# Designing a minibinder against a TonB C-terminal domain

This site posed a mixed chemical problem: a binder had to meet nonpolar side chains, the exposed backbone of a strand and several positively charged arginines, all close together. The target was a TonB C-terminal domain-containing protein from Sphingomonas, and the starting design was an 80-residue minibinder with a short strand and three helices.

Target sequence: MQAAEAATLVLRQVRPCVQQVVNPGPGAERIRVTLRLHYNRDGMLAATPVILGHSGVDAGNAAYVARLNDQLTTVFRNRPLRDMPPALYGAPGGWSDFTLRFRLPG

Starting binder: SARVIDLDDPASDYLMIRYFVEKYGDRYSEEEVEALFERLLREQFGDPPGWSRSQRRRIRRMRRLFRRLLREYLRERRAQ

Predicted structure:
Amino acid sequence: MQAAEAATLVLRQVRPCVQQVVNPGPGAERIRVTLRLHYNRDGMLAATPVILGHSGVDAGNAAYVARLNDQLTTVFRNRPLRDMPPALYGAPGGWSDFTLRFRLPG
Amino acid sequence: SARVIDLDDPASDYLMIRYFVEKYGDRYSEEEVEALFERLLREQFGDPPGWSRSQRRRIRRMRRLFRRLLREYLRERRAQ
């Protein structure tokens, strides 16, 4: 139960954030974006998310990368994590710092 | 410990649904838990008119998984 608790609570709360991402055009759903998130103990976003990389980029969708990055660095700002277990904040598998992998629905 | 959370991975759906069933599965009637799960889906994916074809397929799979895990949870709980 507790080992999966932080991951599950993060999953549940970050998906509504990324639902705000607007598809910039056909083929953008092939791009997978990897980004790092860092939260404070109070659940507020500690820093602008860092884009770590992309896959699925091709000639048809390359123009959308910057637009996806711009959106992904902003959509977490107004939704702090709530009800997060303090004991799991900085622990292995915790919620202070994690990598998120994202792709638009196809 | 670089935890990776992949929003597109079916394993992420399984983990979220398992946690949900364990948290709510025996606290409400089955009908009430099902209604709460439908509310969770709207929280996660927005309202049904806005769902893409791929999201509709994913949600159908999540509903099937939810019912299977709920039945298993209730069965296991009665056994112990």

All structures and binding outcomes were a model's in silico predictions, with nothing measured. Each mutant was made from the template, meaning the best design so far, and judged against it. Mutations were always in the binder and were carried forward only when the mutant became the template.

## The arginines of the target's helix and sheet

The first mutant, E43Q, was computed to be unfavorable. E43, in the binder's second helix, had formed a salt bridge with target R12, whereas glutamine only grazed target R12 and P16. Because glutamine has nearly the shape of glutamate but no charge, the negative charge was probably what counted.

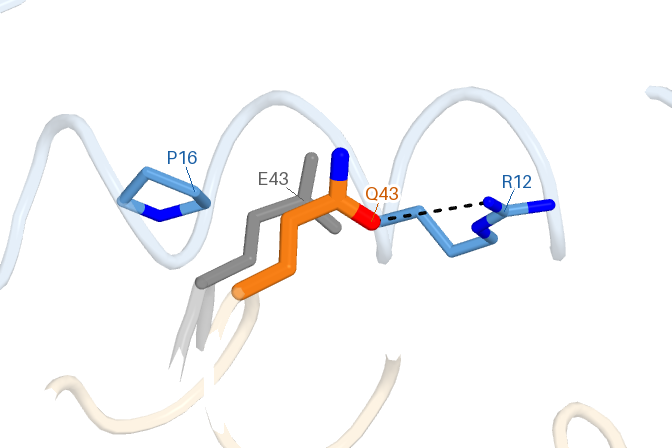
E43Q beside target R12 and P16, with the old side chain gray, the new one orange and the target's residues blue. Each close-up shows one of several predicted models, with close polar atoms joined by dashes; the text goes by what most predictions agree on, which may be fewer bonds.

For D6W, the computed effect was strongly unfavorable. On the binder's strand, D6 had rested against target R101 and paired its charge with target R32 and R101. The mutant could not be placed reliably on the target, so lost charge and added bulk both remained possible causes.

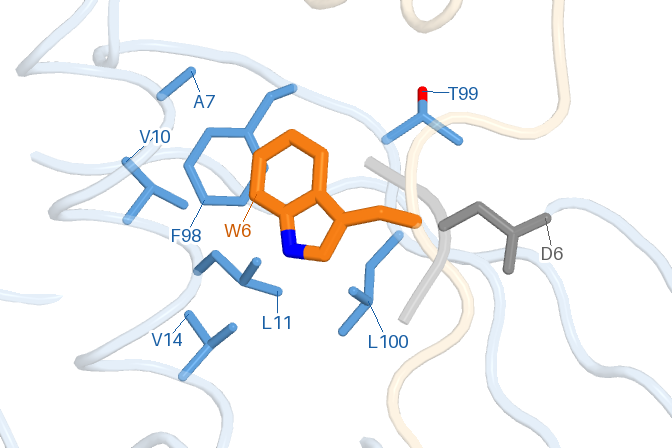
D6W, shown with target V10, L11, F98, T99 and L100.

R3E+E43K+S52W+S54N was computed to be highly unfavorable. In the binder's opening loop, E3 kept its backbone hydrogen bond to target T99 but lost arginine's packing against target A7 and F98. K43 reversed a charge and gave up the salt bridge to target R12, while W52 and N54 lost touch with the target's C-terminal tail. With so many regions disturbed, no single mutation could be blamed.

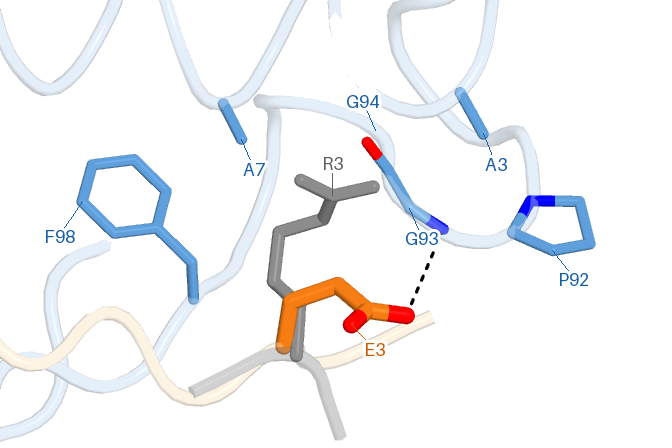
R3E near target A7, G93 and F98.

The combination D8F+F45A+Q55Y came out as very unfavorable in the calculation. In the template, loop residue D8 had formed salt bridges with target R32 and R103, F45 had leaned on target R15, and Q55 had met target P105. The model found no dependable arrangement for the mutant, leaving the fate of each contact unknown.

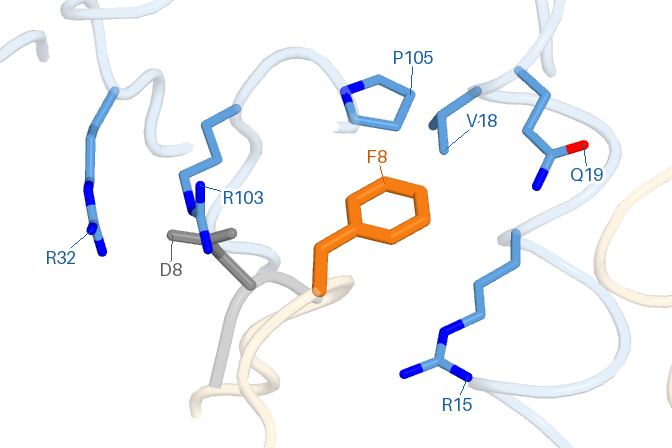
D8F with target R15, R32 and R103.

## The strand and its flanking loops

S1N+L7I+Y19W+E43Y was computed to be markedly unfavorable. Just past the binder's strand, I7 still touched target L100 and gained a backbone hydrogen bond to target R15, but no longer reached target V18. W19 extended its packing to target L9, and Y43 lay against target R12 and P16 in place of the salt bridge. Position 1 stayed free of lasting contact. The added packing apparently could not repay the losses, which included binder Q44's hydrogen bond to the backbone of target R12.

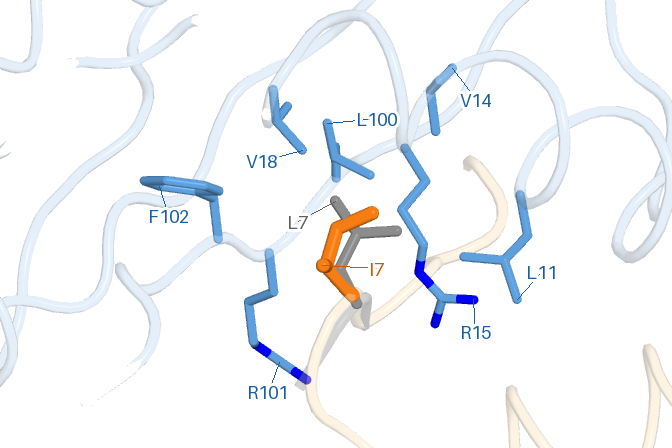
L7I among target R15, V18, L100 and R101.

A strongly unfavorable result was computed for R3I+L7Y+F45L. The original residues had covered separate target patches: R3 at A7, G93 and F98, L7 at V18 and L100, and F45 at R15. Tyrosine may have been too large for leucine's place, but there was no trustworthy model of the complex to confirm this.

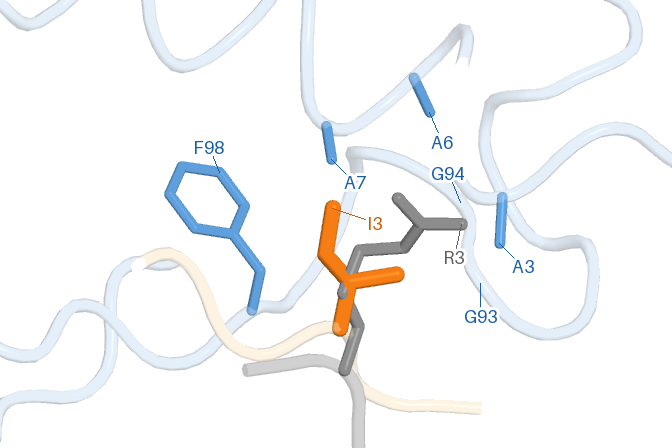
R3I beside target A7, G93 and F98.

E43N was computed to be very unfavorable. It removed the partner of target R12 and left the binder's position uncertain. Asparagine is neutral like glutamine but one carbon shorter, so losing reach as well as charge might explain why it fared worse than E43Q.

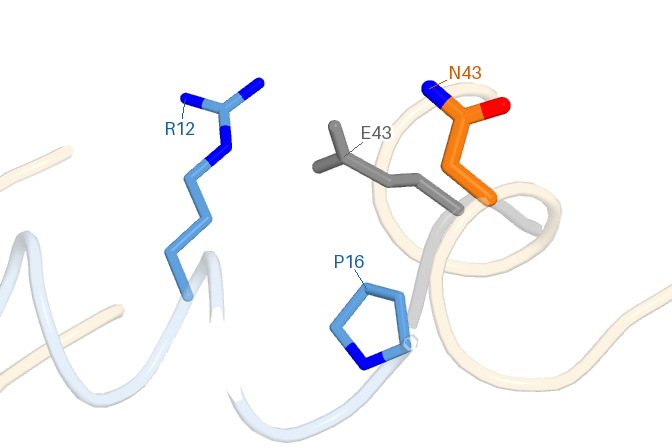
E43N laid onto the template's pose, with target R12 and P16.

The calculation rated D8W unfavorable. Aspartate's salt bridges to target R32 and R103 gave way to tryptophan packing against target R15 and R103, with a hydrogen bond to the latter's backbone. Binder L7 gained contacts, but binder Q44 and F45 lost their packing against target R12 and R15, respectively. A large ring can lie along an arginine, yet here it seemed a poor substitute for an opposite charge.

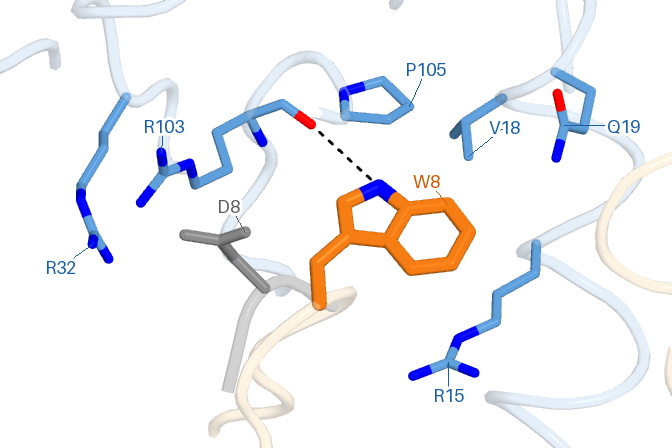
D8W with target R15, R32 and R103.

R3L was computed to be favorable, and this mutant became the template. Leucine preserved the packing against target A7, G93 and F98 and the backbone hydrogen bond with target T99. Arginine's hydrogen bond to target G93 disappeared, but the backbone of binder S1 now bonded to that glycine, and binder M16 gained contact with target L11. This largely nonpolar patch probably made use of arginine's hydrocarbon stem, which leucine could replace without bringing a charge.

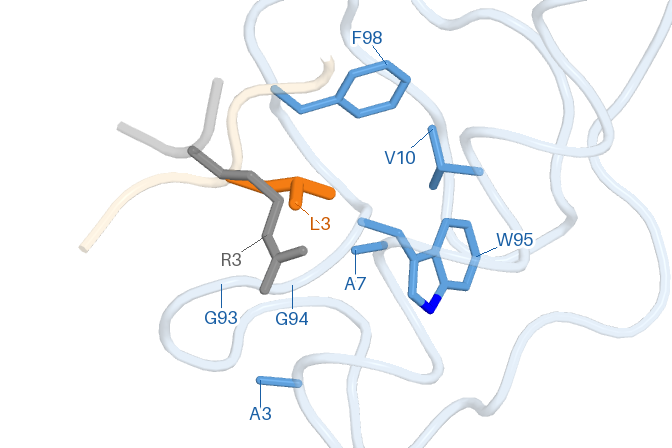
R3L near target A7, V10, G93 and F98.

With L3N+D8W+D13Q+S54T, the prediction was severely unfavorable. The mutations put a polar amide where leucine had met target F98, removed the acids paired with target R32, R103 and R15, and altered the serine bonded to target G106. No reliable complex emerged, and only D8W had been tested alone.

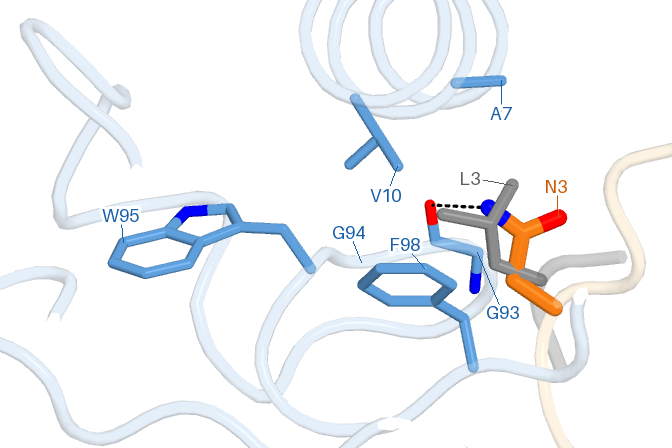
L3N with target A7, G93 and F98.

## The helical face and the edges of the site

D8E+S12Q+W51R+R58Q was computed to be favorable, and all four mutations entered the template. E8 retained the salt bridges to target R32 and R103, Q12 touched target L11 more lightly than serine had, and position 51 remained off the interface. In the third helix, Q58 removed a positive charge that had sat near target R15. Binder Y19 and Q55 also gained hydrogen bonds to target E5 and Q19, respectively. Relief of repulsion was a plausible explanation, although no mutant isolated it.

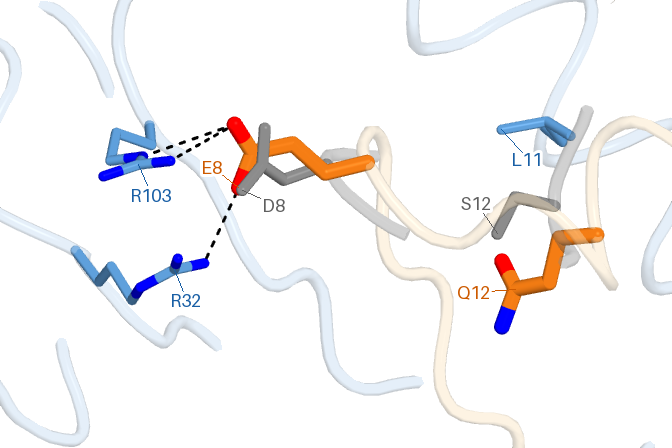
D8E and S12Q with target L11, R32 and R103.

The model judged A2G+I5V+F20W+F45N highly unfavorable. On the strand, the smaller V5 kept its backbone hydrogen bonds but fell short of target A7 and F98. N45 lost phenylalanine's contact with target R15, and G2, like the alanine before it, made no lasting contact. Although W20 settled against target R12 and binder S1 gained hydrogen bonds, the thinner nonpolar cover may have outweighed these additions.

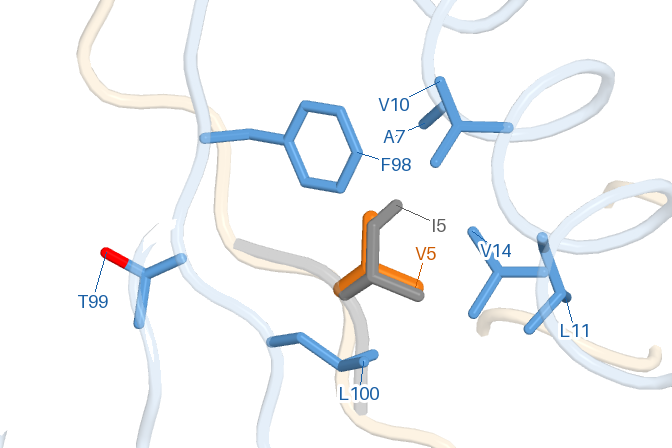
I5V among target A7, V10, L11, F98 and L100.

M16E+E43L+R53W+S54T was computed to be strongly unfavorable. In the first helix, E16 formed a salt bridge with target R15 but lost methionine's contact with target R12, an arginine that L43 also abandoned. W53 had no stable partner, and T54 touched target G106 without serine's hydrogen bonds. A new charge pair apparently did not make up for neglecting target R12 and the tail.

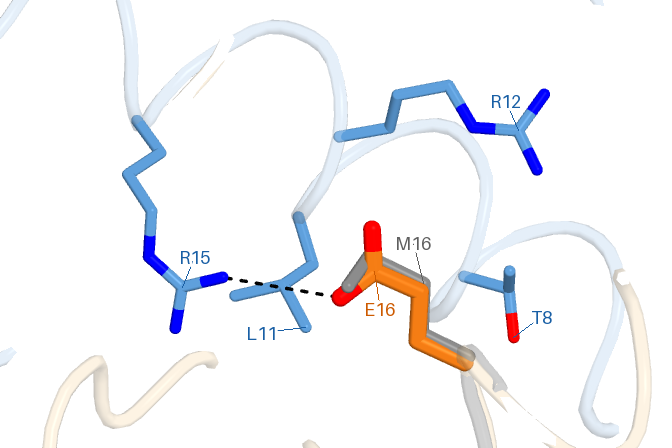
M16E beside target T8, L11, R12 and R15.

For Y24A+Q55E+L65A, the computed effect was favorable, making this mutant the template. E55, in the third helix, kept glutamine's hydrogen bond to target Q19 and its contact with target P105. Neither alanine engaged the target, where Y24 had only brushed R12 and L65 had made no lasting contact. Binder Y19 now reached target L9, while E43 and S54 lost some packing. The contacts did not explain the gain, though extra negative charge may have suited this arginine-rich site.

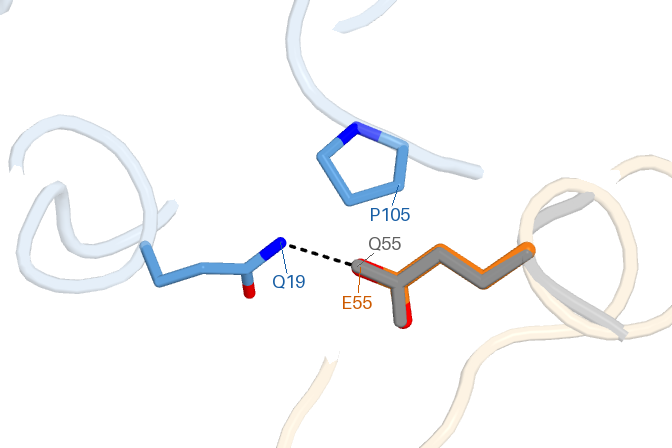
Q55E with target Q19 and P105.

## The nonpolar patch, the helix and the target's tail

I5L+E22Q+Q44W+E55D was computed to be very unfavorable. Leucine has isoleucine's volume but branches differently, and L5 lost contact with target L100. In the second helix, W44 still lay against target R12 and R15 but lacked glutamine's hydrogen bonds to them. The shorter D55 no longer bonded to target Q19, and Q22 merely skimmed target M1. Shape and reach both seemed to matter, though their effects could not be separated.

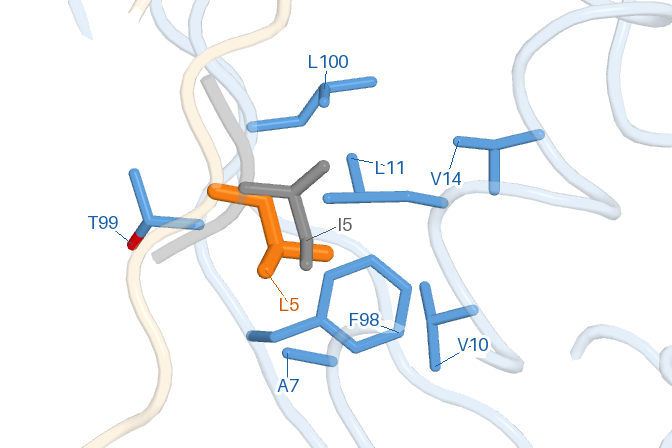
I5L among target V10, L11, F98 and L100.

The mutant S52A+E55Q+I59T+Y73F was computed to be roughly neutral, so the template stayed as it was. A52 and Q55 both preserved contact with target P105, although the hydrogen bond from position 55 to target Q19 was lost. Positions 59 and 73 stayed clear of the target. Reversing Q55E at no evident cost here cautioned against crediting the earlier gain to that charge alone.

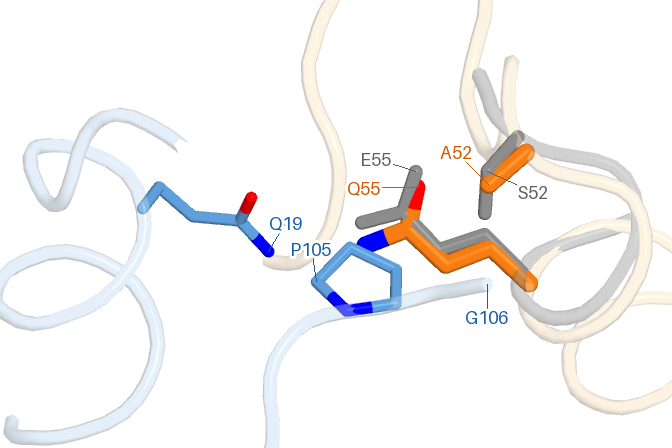
E55Q and S52A near target Q19, P105 and G106.

L3R+M16F+Q44D gave a markedly unfavorable prediction. R3 hydrogen-bonded to the backbone of target A3 and G93, while binder S1 lost its bond to that glycine. F16 lacked methionine's contact with target L11. D44 made salt bridges with target R12 and R15 in place of glutamine's hydrogen bonds. Undoing R3L probably contributed, and the added salt bridges were not enough to rescue the combination.

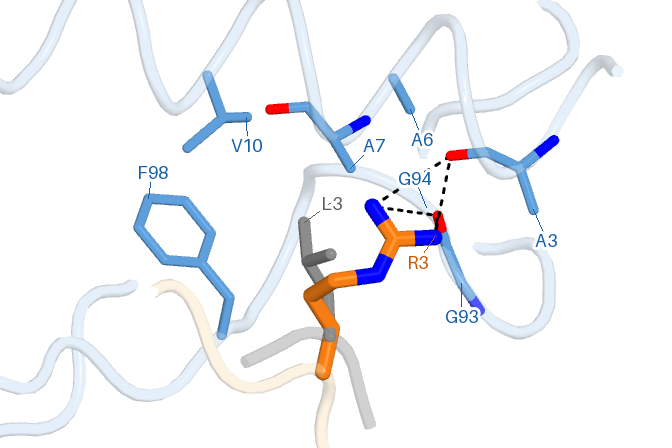
L3R with target A3, A7, G93 and F98.

D13I+Y19G+Q44R+S52R was computed to be highly unfavorable. I13 gave up the salt bridge to target R15, and G19 lost all of tyrosine's contacts with target E5, T8 and L9. The binder shifted, leaving R44 against the target's tail and near the like charge of target R103, while R52 paired with target E29. Binder L7 also came away from target V18 and L100, suggesting that the helical contacts had helped to seat the whole binder.

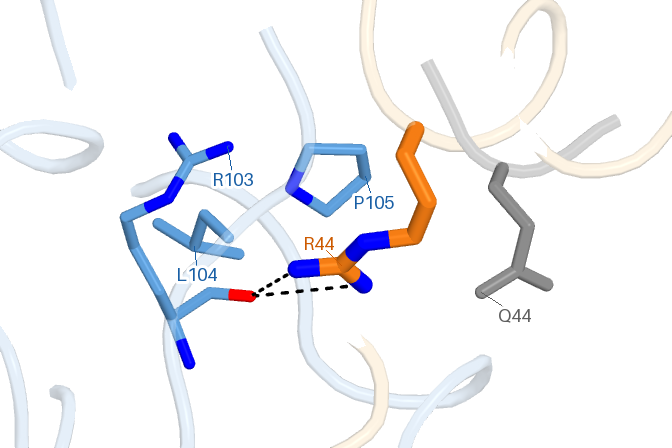
Q44R with target R103, L104 and P105, the old binder laid onto the new pose.

## The interface as a whole

The best design was the template established by Y24A+Q55E+L65A, which also carried R3L and D8E+S12Q+W51R+R58Q. Its predicted binding was far more favorable than that of the start, and its interface was modelled with confidence.

Final binder: SALVIDLEDPAQDYLMIRYFVEKAGDRYSEEEVEALFERLLREQFGDPPGRSRSERRQIRRMRRAFRRLLREYLRERRAQ

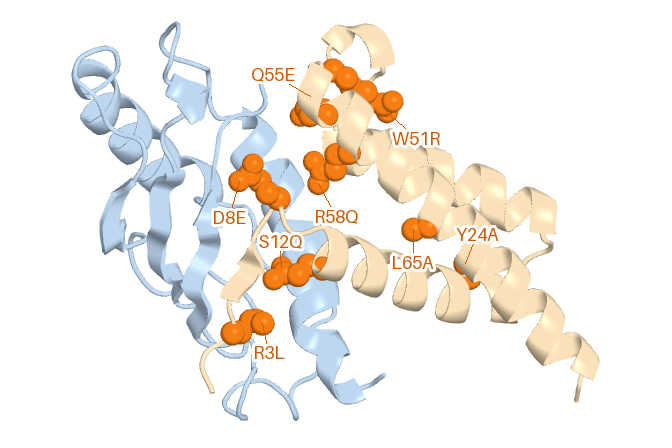
The final complex, with the target pale blue, the binder pale orange and the side chains that differ from the start as orange spheres.

The predictions favored a binder whose backbone paired with target T99 and R101, with aliphatic side chains at positions 3, 5 and 7. Binder L3 covered target A7 and F98, I5 spanned target V10, L11, F98 and L100, and L7 reached target V18. Around this core they favored acids: D6 beside target R101, an acid at position 8 for target R32 and R103, D13 for target R15, and glutamate at 43 for target R12. Single mutations supported the choices at 3, 6, 8 and 43, although D6 showed only packing in the final model.

Evidence for the rest came from combined mutations. Along the target's helix, the predictions favored keeping the binder's flexible M16, aromatic Y19 and F45, and hydrogen-bonding Q44, with the small, polar S54 at the target's tail. They argued against replacing the acids at 6, 8 or 43 with neutral or bulky residues and, less directly, against reshaping I5 or L7 or placing positive charge near the target's arginines. New contacts generally did not help when they came at the expense of these existing ones.